The target was a DUF6894 domain-containing protein from Bradyrhizobium, possibly a single domain of it. The site combined a helical face with neighbouring strands and loops, and the binder was an antibody Fv.

Target sequence: MPRYHFKLVDSRRVSDYGLHELIDDTIAQIEAIKLARSLRAERPELSGQNYSISVTTEDGIGICVIPLDDI

Starting Fv: VH: QVQLVQSGAEVKKPGASVKVSCKASGYTFTNHFMHWVRQAPGQGLEWMGYIFSFEDIIKYNEKFKGKATMTSDTSASTAYMELSSLRSDDTAVYYCARLSANSLILEYWGQGTTVTVSS VL: DIVMTQSPSTLSASVGDRVTITCKASQSISYSLAWYQQKPGKAPKLLISDADSLESGVPSRFSGSGSGTEFTLTISSLQPDDFATYFCQQYFRRPYTFGQGTKLEIK

Backbone model:
């Protein structure tokens, strides 16, 4: 199965959420949306700070960027 | 490579409507937000809103609520923006734009669609 | 809404000059600022992201700096290809807003 790197980012800060084996890019995007929504609920201090979930392939190819404040 | 190709220029009379299209290629259409930006003649740029087809999320800049309607056809990888009840101050170039793959910046732009509203 | 104010509105300069364009935000936007170049009849072209990060393929004579409320775009040695209109844009908070533009003209 392909592996995907999940990160919580803004302009200057990166938090690494690890490398995950997922079926495909569509599932990776679903998991990114779930993570973004979970973070908004569990860590309200992240709201309004321009954070996003960035998903790349293991080799660094960009799959999606999910803005926390827009989902 | 990412490409956004927009429909051609439109000339309309006041009170009419217009629907601008933006066909995307080189990426998975539903994985990315599509933004719309306008530029009136001799003016700066104004952000109009975005559509995210995967979750059916649409957000309008409040200035354009009631004027603009954003839709998409995912099977055709195409975003649409319809402008209703056109007035002369709706005359502008309308751009579609997509975020970078790694950040919240508008990296990829369509060529623009000129909409001219005149009697 | 966060208001972005550029100065000057028009700048006349000669090839080889060092030019600086300023963008001021009505409230802090941290580093969430982009600079675009636009030539007549063309879509904007991204030059600088995150206030100071040069985009791939953009000449090294372009640089950005600043954070918070004040930002600058600098062209260290102006070339003929650089005569265009420049816009800043904040992407810190919706609605995203642009500066009114700076037209860089040949003297």
């Amino acid at each position: 199965m392909p592996r995907y790197h999940f990160k919580l980012v803004d302009s200057r800060r990166v938090s690494d959420y690890g490398l995950h084996e997922l079926i495909d890019d569509t599932i990776a995007q679903i998991e990114a949306i779930k993570l973004a929504r979970s973070l908004r609920a569990e860590r309200p201090e992240l709201s309004g700070q321009n954070y996003s979930i960035s998903v790349t392939t293991e080799d660094g190819i960009g799959i999606c960027v999910i803005p926390l404040d827009d989902i | 490579q990412v490409q956004l190709v927009q429909s051609g220029a439109e000339v309309k009379k006041p009170g009419a409507s217009v629907k601008v299209s933006c066909k995307a290629s080189g990426y998975t259409f539903t994985n990315h937000f599509m933004h719309w930006v306008r530029q009136a003649p001799g003016q700066g740029l104004e952000w109009m809103g975005y559509i995210f087809s995967f979750e059916d999320i649409i957000k309008y800049n409040e200035k354009f609520k009631g004027k603009a309607t954003m839709t998409s056809d995912t099977s055709a990888s195409t975003a649409y923006m319809e402008l209703s009840s056109l007035r002369s101050d709706d005359t502008a170039v309308y751009y579609c734009a997509r975020l970078s793959a790694n950040s919240l910046i508008l990296e990829y732009w369509g060529q623009g669609t000129t909409v001219t509203v005149s009697s | 809404d966060i208001v972005m104010t550029q100065s000057p509105s028009t700048l006349s300069a000669s090839v080889g000059d060092r030019v600086t364009i300023t963008c001021k935000a009505s409230q802090s936007i941290s580093y969430s600022l982009a600079w675009y170049q636009q030539k007549p009849g063309k879509a904007p072209k991204l030059l600088i992201s995150d206030a100071d990060s040069l985009e791939s393929g953009v000449p090294s004579r372009f640089s950005g700096s600043g954070s918070g409320t004040e930002f600058t775009l600098t062209i260290s040695s102006l070339q003929p290809d650089d005569f265009a209109t420049y816009f800043c844009q904040q992407y810190f908070r919706r609605p995203y807003t642009f500066g009114q533009g700076t037209k860089l003209e040949i003297k």

All structures and binding effects here were computed, not measured. Numbering runs sequentially along each chain rather than by an antibody scheme. Each mutant was built on and compared with the baseline, the best design up to that point.

## Heavy S100->H

The predicted effect of heavy S100->H on binding was unfavorable. This CDR-H3 serine had only grazed target V65, and the mutant could not be placed reliably on the target. There may have been too little room for a ring, but so faint a contact did not explain the result.

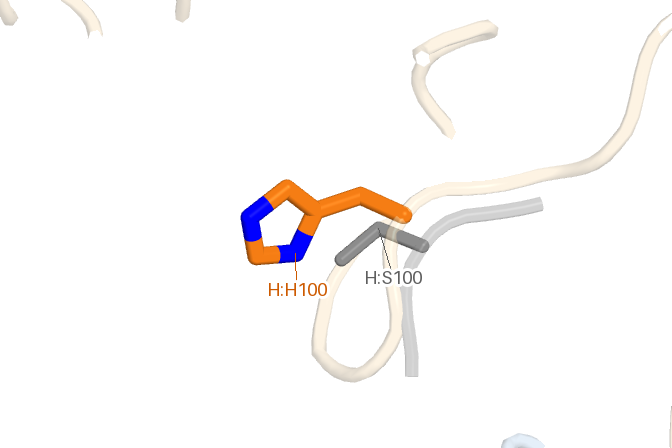
Heavy S100->H, with the old side chain gray and the new one orange; target residues, blue in the close-ups, were too distant to draw here. Dashes in these pictures mark polar contacts in a single prediction; some don't hold up in repeat predictions, and the text doesn't count them.

## Heavy E55->A

After heavy E55->A, the Fv was predicted to bind more loosely. The CDR-H2 glutamate had lain against I33 on the target helix and formed a salt bridge with target R37. The mutant gave no dependable pose, but alanine, short and uncharged, could presumably do neither job.

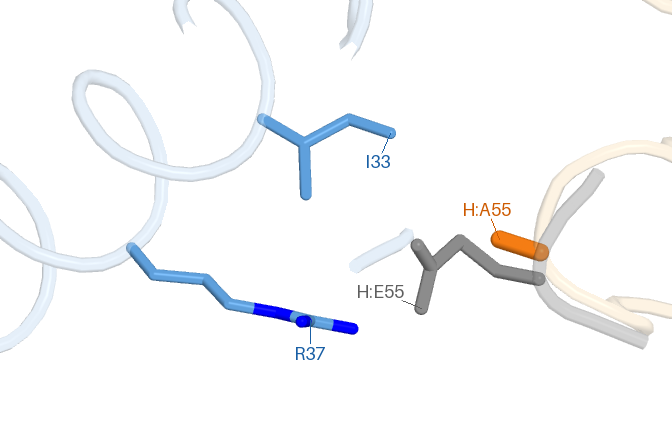
Heavy E55->A beside target I33 and R37.

## Heavy F33->N

With heavy F33->N, binding was expected to be poorer. The CDR-H1 phenylalanine had rested on target P67 and D70. Aromatic rings stack well on proline, and a small amide was probably a poor substitute, although the mutant's placement was too uncertain to tell.

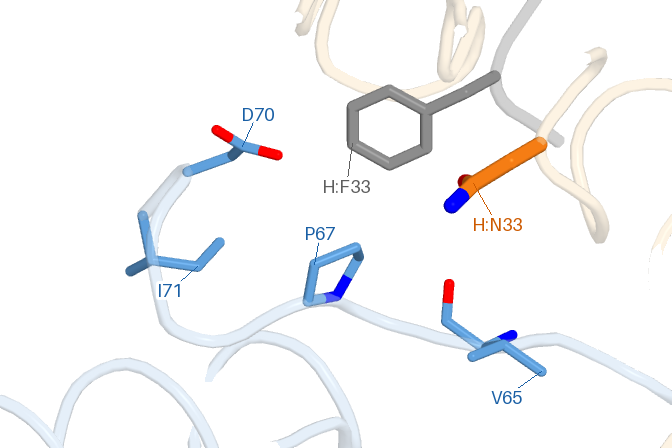
Heavy F33->N with target V65, P67, D70 and I71.

## Light D50->Y

Light D50->Y roughly matched the baseline in the predictions and was not kept. The CDR-L2 aspartate had sat against target S11. No trustworthy pose emerged with tyrosine, so the contacts could not explain the tie.

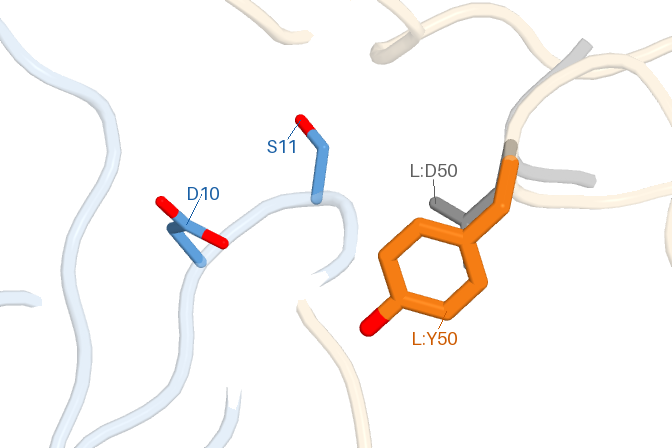
Light D50->Y near target D10 and S11.

## Light R94->A

For light R94->A, the computed verdict was unfavorable. The CDR-L3 arginine had made a salt bridge with target D70. The mutant's binding mode remained unresolved, but losing that charge pair was the likely cost.

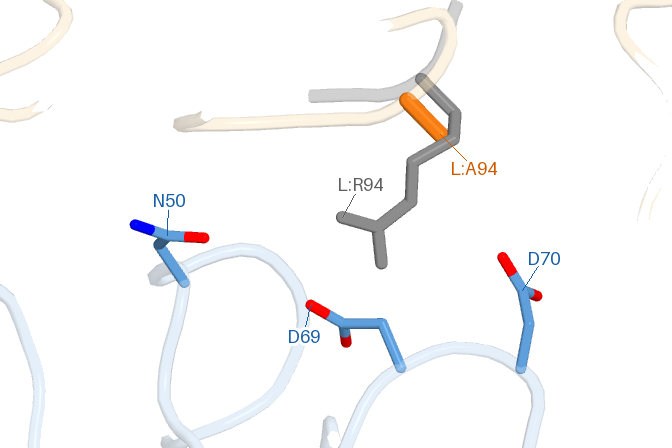
Light R94->A with target N50, D69 and D70.

## Heavy L104->F

Heavy L104->F was predicted to loosen binding. The CDR-H3 leucine had nestled among target N50, S52, V65 and P67. With phenylalanine the complex could not be modelled convincingly; perhaps the rigid ring was too large for that spot.

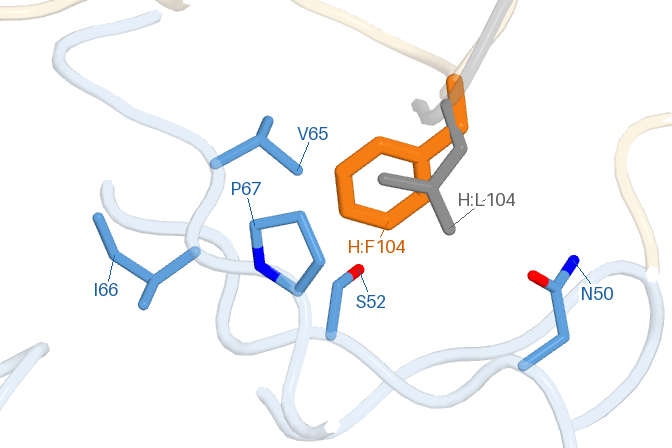
Heavy L104->F laid onto the earlier design's pose, among target N50, S52, V65, I66 and P67.

## Heavy I57->K

With heavy I57->K, expected binding was far better, and this mutant replaced the starting Fv as the baseline. The CDR-H2 isoleucine had touched target I71, whereas lysine lay against target D70. A positive side chain beside that carboxylate plausibly suited the loop better than a purely hydrophobic one, although no salt bridge was evident between them.

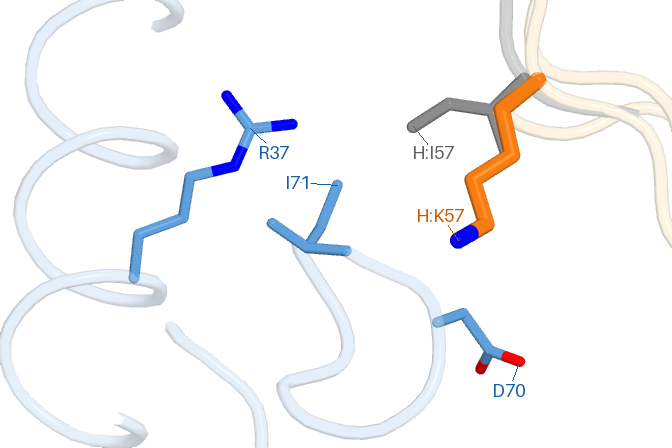
Heavy I57->K with target R37, D70 and I71.

## Heavy L104->Q

Heavy L104->Q outperformed the baseline in the predictions and was carried forward. Glutamine preserved the leucine's packing against target S52 and P67, and hydrogen-bonded to both the side chain and backbone of target N50. Given the phenylalanine result, this position seemed to prefer a slim, flexible side chain whose tip could satisfy the loop's polar groups.

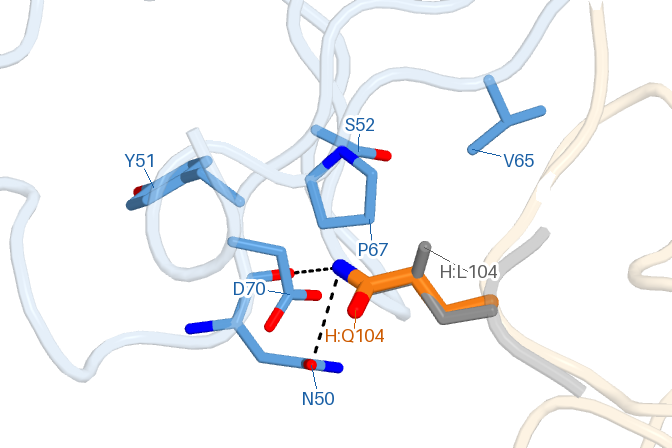
Heavy L104->Q among target N50, Y51, S52, V65, P67 and D70.

## Heavy Y50->D

The prediction for heavy Y50->D was strongly unfavorable. The CDR-H2 tyrosine had packed against target D70 and hydrogen-bonded to it; aspartate instead put one negative charge beside another. Heavy K57 also lost its hold on target D70 and ended up near the like-charged target R37, while the backbone hydrogen bond from light Y91 to target N50 disappeared. Repulsion probably unsettled the whole neighbourhood.

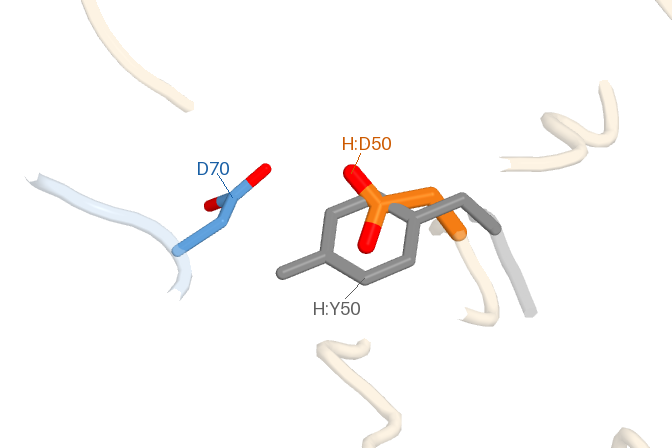
Heavy Y50->D beside target D70.

## Heavy E55->Q

After heavy E55->Q, modelled binding was looser. Glutamine still leaned on target I33 but gave up the salt bridge to target R37, and heavy Q104 lost a hydrogen bond to target N50. The neutral amide kept the glutamate's shape, apparently without offering anything in return for the charge.

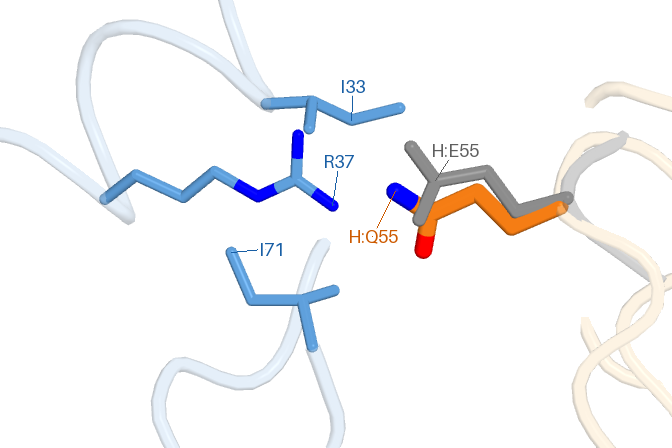
Heavy E55->Q with target I33, R37 and I71.

## Heavy E55->Y

With heavy E55->Y, binding was computed to be poorer. Tyrosine lay against both target I33 and R37, but the salt bridge was gone and heavy K57 no longer packed against target D70. The bulky ring may have disturbed its neighbour, and its own contacts seemingly did not cover the losses.

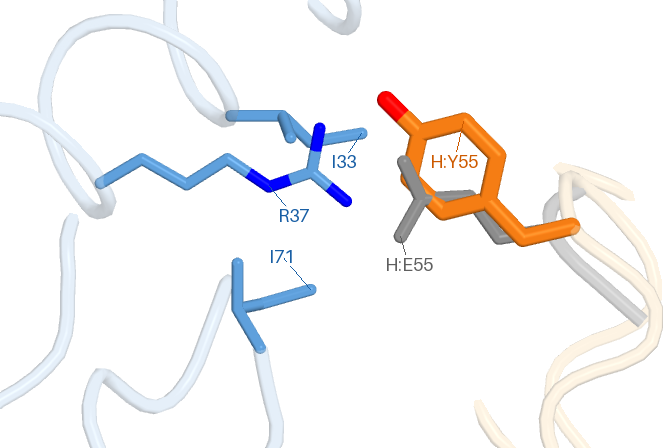
Heavy E55->Y with target I33, R37 and I71.

## Light F92->Y

Light F92->Y came out about level with the baseline in the predictions and was not adopted. The CDR-L3 phenylalanine had covered target Q49 and N50; tyrosine stayed on the latter and hydrogen-bonded to the former. A new hydrogen bond often just replaces one to water, which may be why it brought no clear gain.

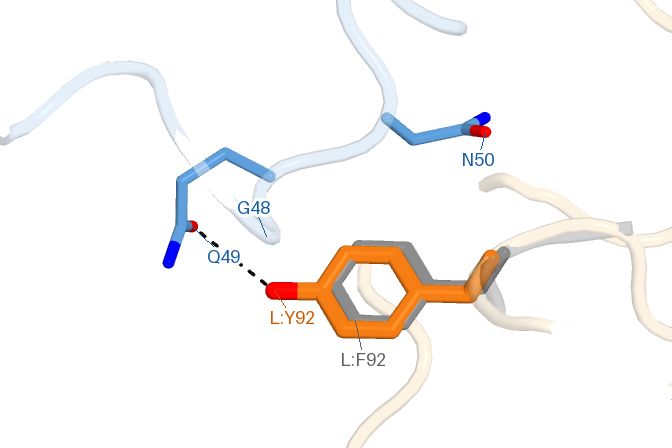
Light F92->Y beside target G48, Q49 and N50.

## Heavy F54->V

The computed effect of heavy F54->V was unfavorable. The CDR-H2 phenylalanine had spread across Q29, I30 and I33 of the target helix, whereas valine only brushed target Q29 and I33. Heavy F52 picked up target I66, but heavy K57 lost its packing and backbone hydrogen bond with target D70. Valine was probably too short to cover the helical face.

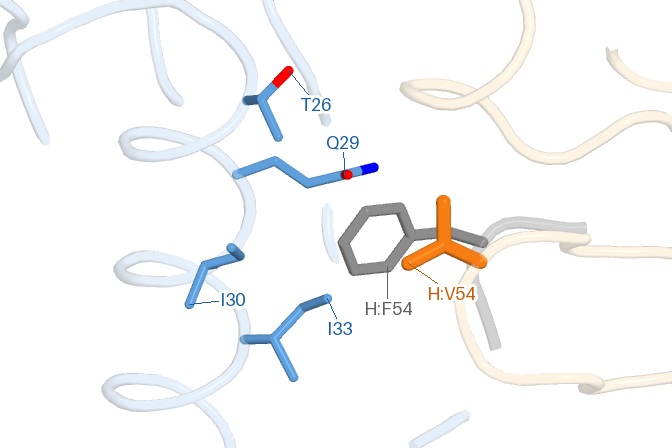
Heavy F54->V with target T26, Q29, I30 and I33.

## Heavy F52->Y

After heavy F52->Y, the Fv was predicted to bind more tightly, and the swap joined the baseline. The CDR-H2 ring remained on target I33 while its new hydroxyl hydrogen-bonded to target Q29. That glutamine also traded its bond to the heavy T30 backbone for one to heavy N31, and heavy F54 reached target T26. The gain plausibly came from adding a polar partner without sacrificing packing.

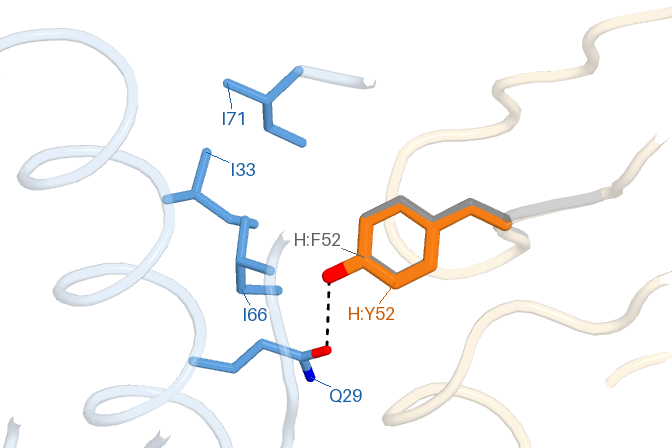
Heavy F52->Y with target Q29, I33, I66 and I71.

## Light S53->N

With light S53->N, expected binding was comparable, and the baseline stayed as it was. Neither residue at this CDR-L2 position made a lasting contact with the target, consistent with the lack of effect.

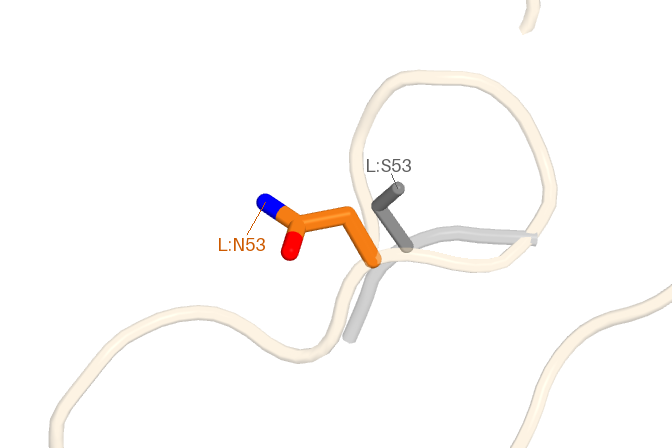
Light S53->N, with no target residue near enough to draw.

## Heavy E55->L

Heavy E55->L beat the baseline in the predictions and was kept. Leucine packed against target I33, although the salt bridge to target R37 was lost and heavy Y52 came off target I33. A good aliphatic match to isoleucine could have repaid the missing charge where small alanine, polar glutamine and bulky tyrosine did not. Those swaps were made before heavy Y52 was present, however, so the background may also have mattered.

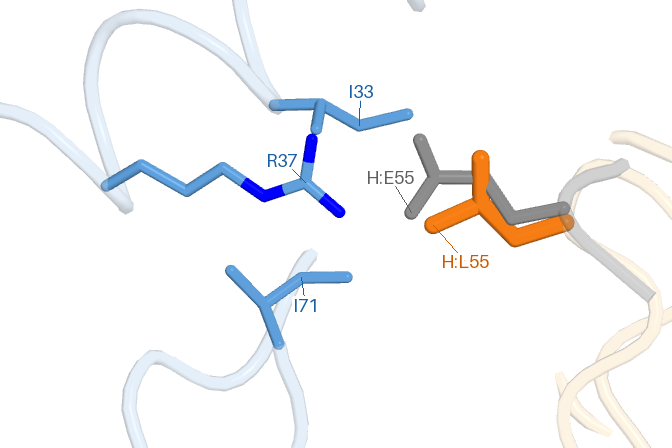
Heavy E55->L with target I33, R37 and I71.

## Heavy S103->F

For heavy S103->F, the prediction was unfavorable. The CDR-H3 serine had skimmed target V65, and the much larger ring made only glancing contact with target D10 and V65. Heavy N31 lost its hydrogen bond to the target I63 backbone, while heavy Y52 regained target I33 and light D50 formed a salt bridge with target R12. These mixed changes offered no clear explanation.

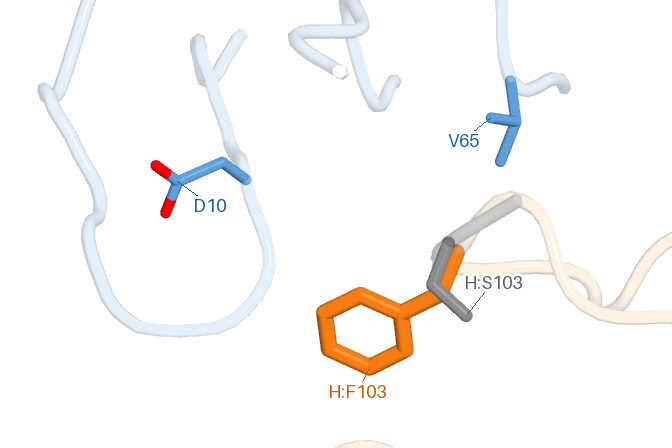
Heavy S103->F near target D10 and V65.

## The best design and what the predictions favored

The best design carried heavy F52->Y, E55->L, I57->K and L104->Q, with the light chain unchanged. Its predicted binding was far better than that of the starting Fv, and its interface was modelled with confidence.

Final Fv: VH: QVQLVQSGAEVKKPGASVKVSCKASGYTFTNHFMHWVRQAPGQGLEWMGYIYSFLDKIKYNEKFKGKATMTSDTSASTAYMELSSLRSDDTAVYYCARLSANSQILEYWGQGTTVTVSS VL: DIVMTQSPSTLSASVGDRVTITCKASQSISYSLAWYQQKPGKAPKLLISDADSLESGVPSRFSGSGSGTEFTLTISSLQPDDFATYFCQQYFRRPYTFGQGTKLEIK

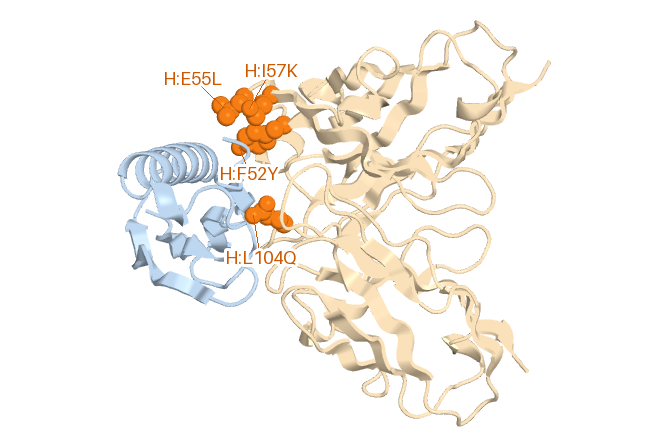
The final complex, with the target pale blue, the binder pale orange and the side chains that differ from the start as orange spheres.

On the target helix, the predictions favored broad hydrophobic cover with a polar edge: phenylalanine at heavy 54 across target T26, Q29, I30 and I33, leucine at heavy 55 against target I33, and heavy Y52 and N31 hydrogen-bonded to target Q29. Of the replacements tried at heavy 55, only leucine made the salt bridge to target R37 dispensable.

Around target D70, they favored aromatic and positive side chains, namely heavy F33, Y50 and K57 and light R94. At target N50 and Y51, they preferred the flexible amide of heavy Q104, which bonded to the backbone while packing against target S52 and P67. The light chain also held target S11, R12 and N50, though most of those contacts went untested.

Above all, the predictions argued against a negative charge at heavy 50, beside target D70. They also disfavored trimming heavy F33, heavy F54 or light R94, and putting rings at heavy 55 or at CDR-H3 positions 100, 103 and 104.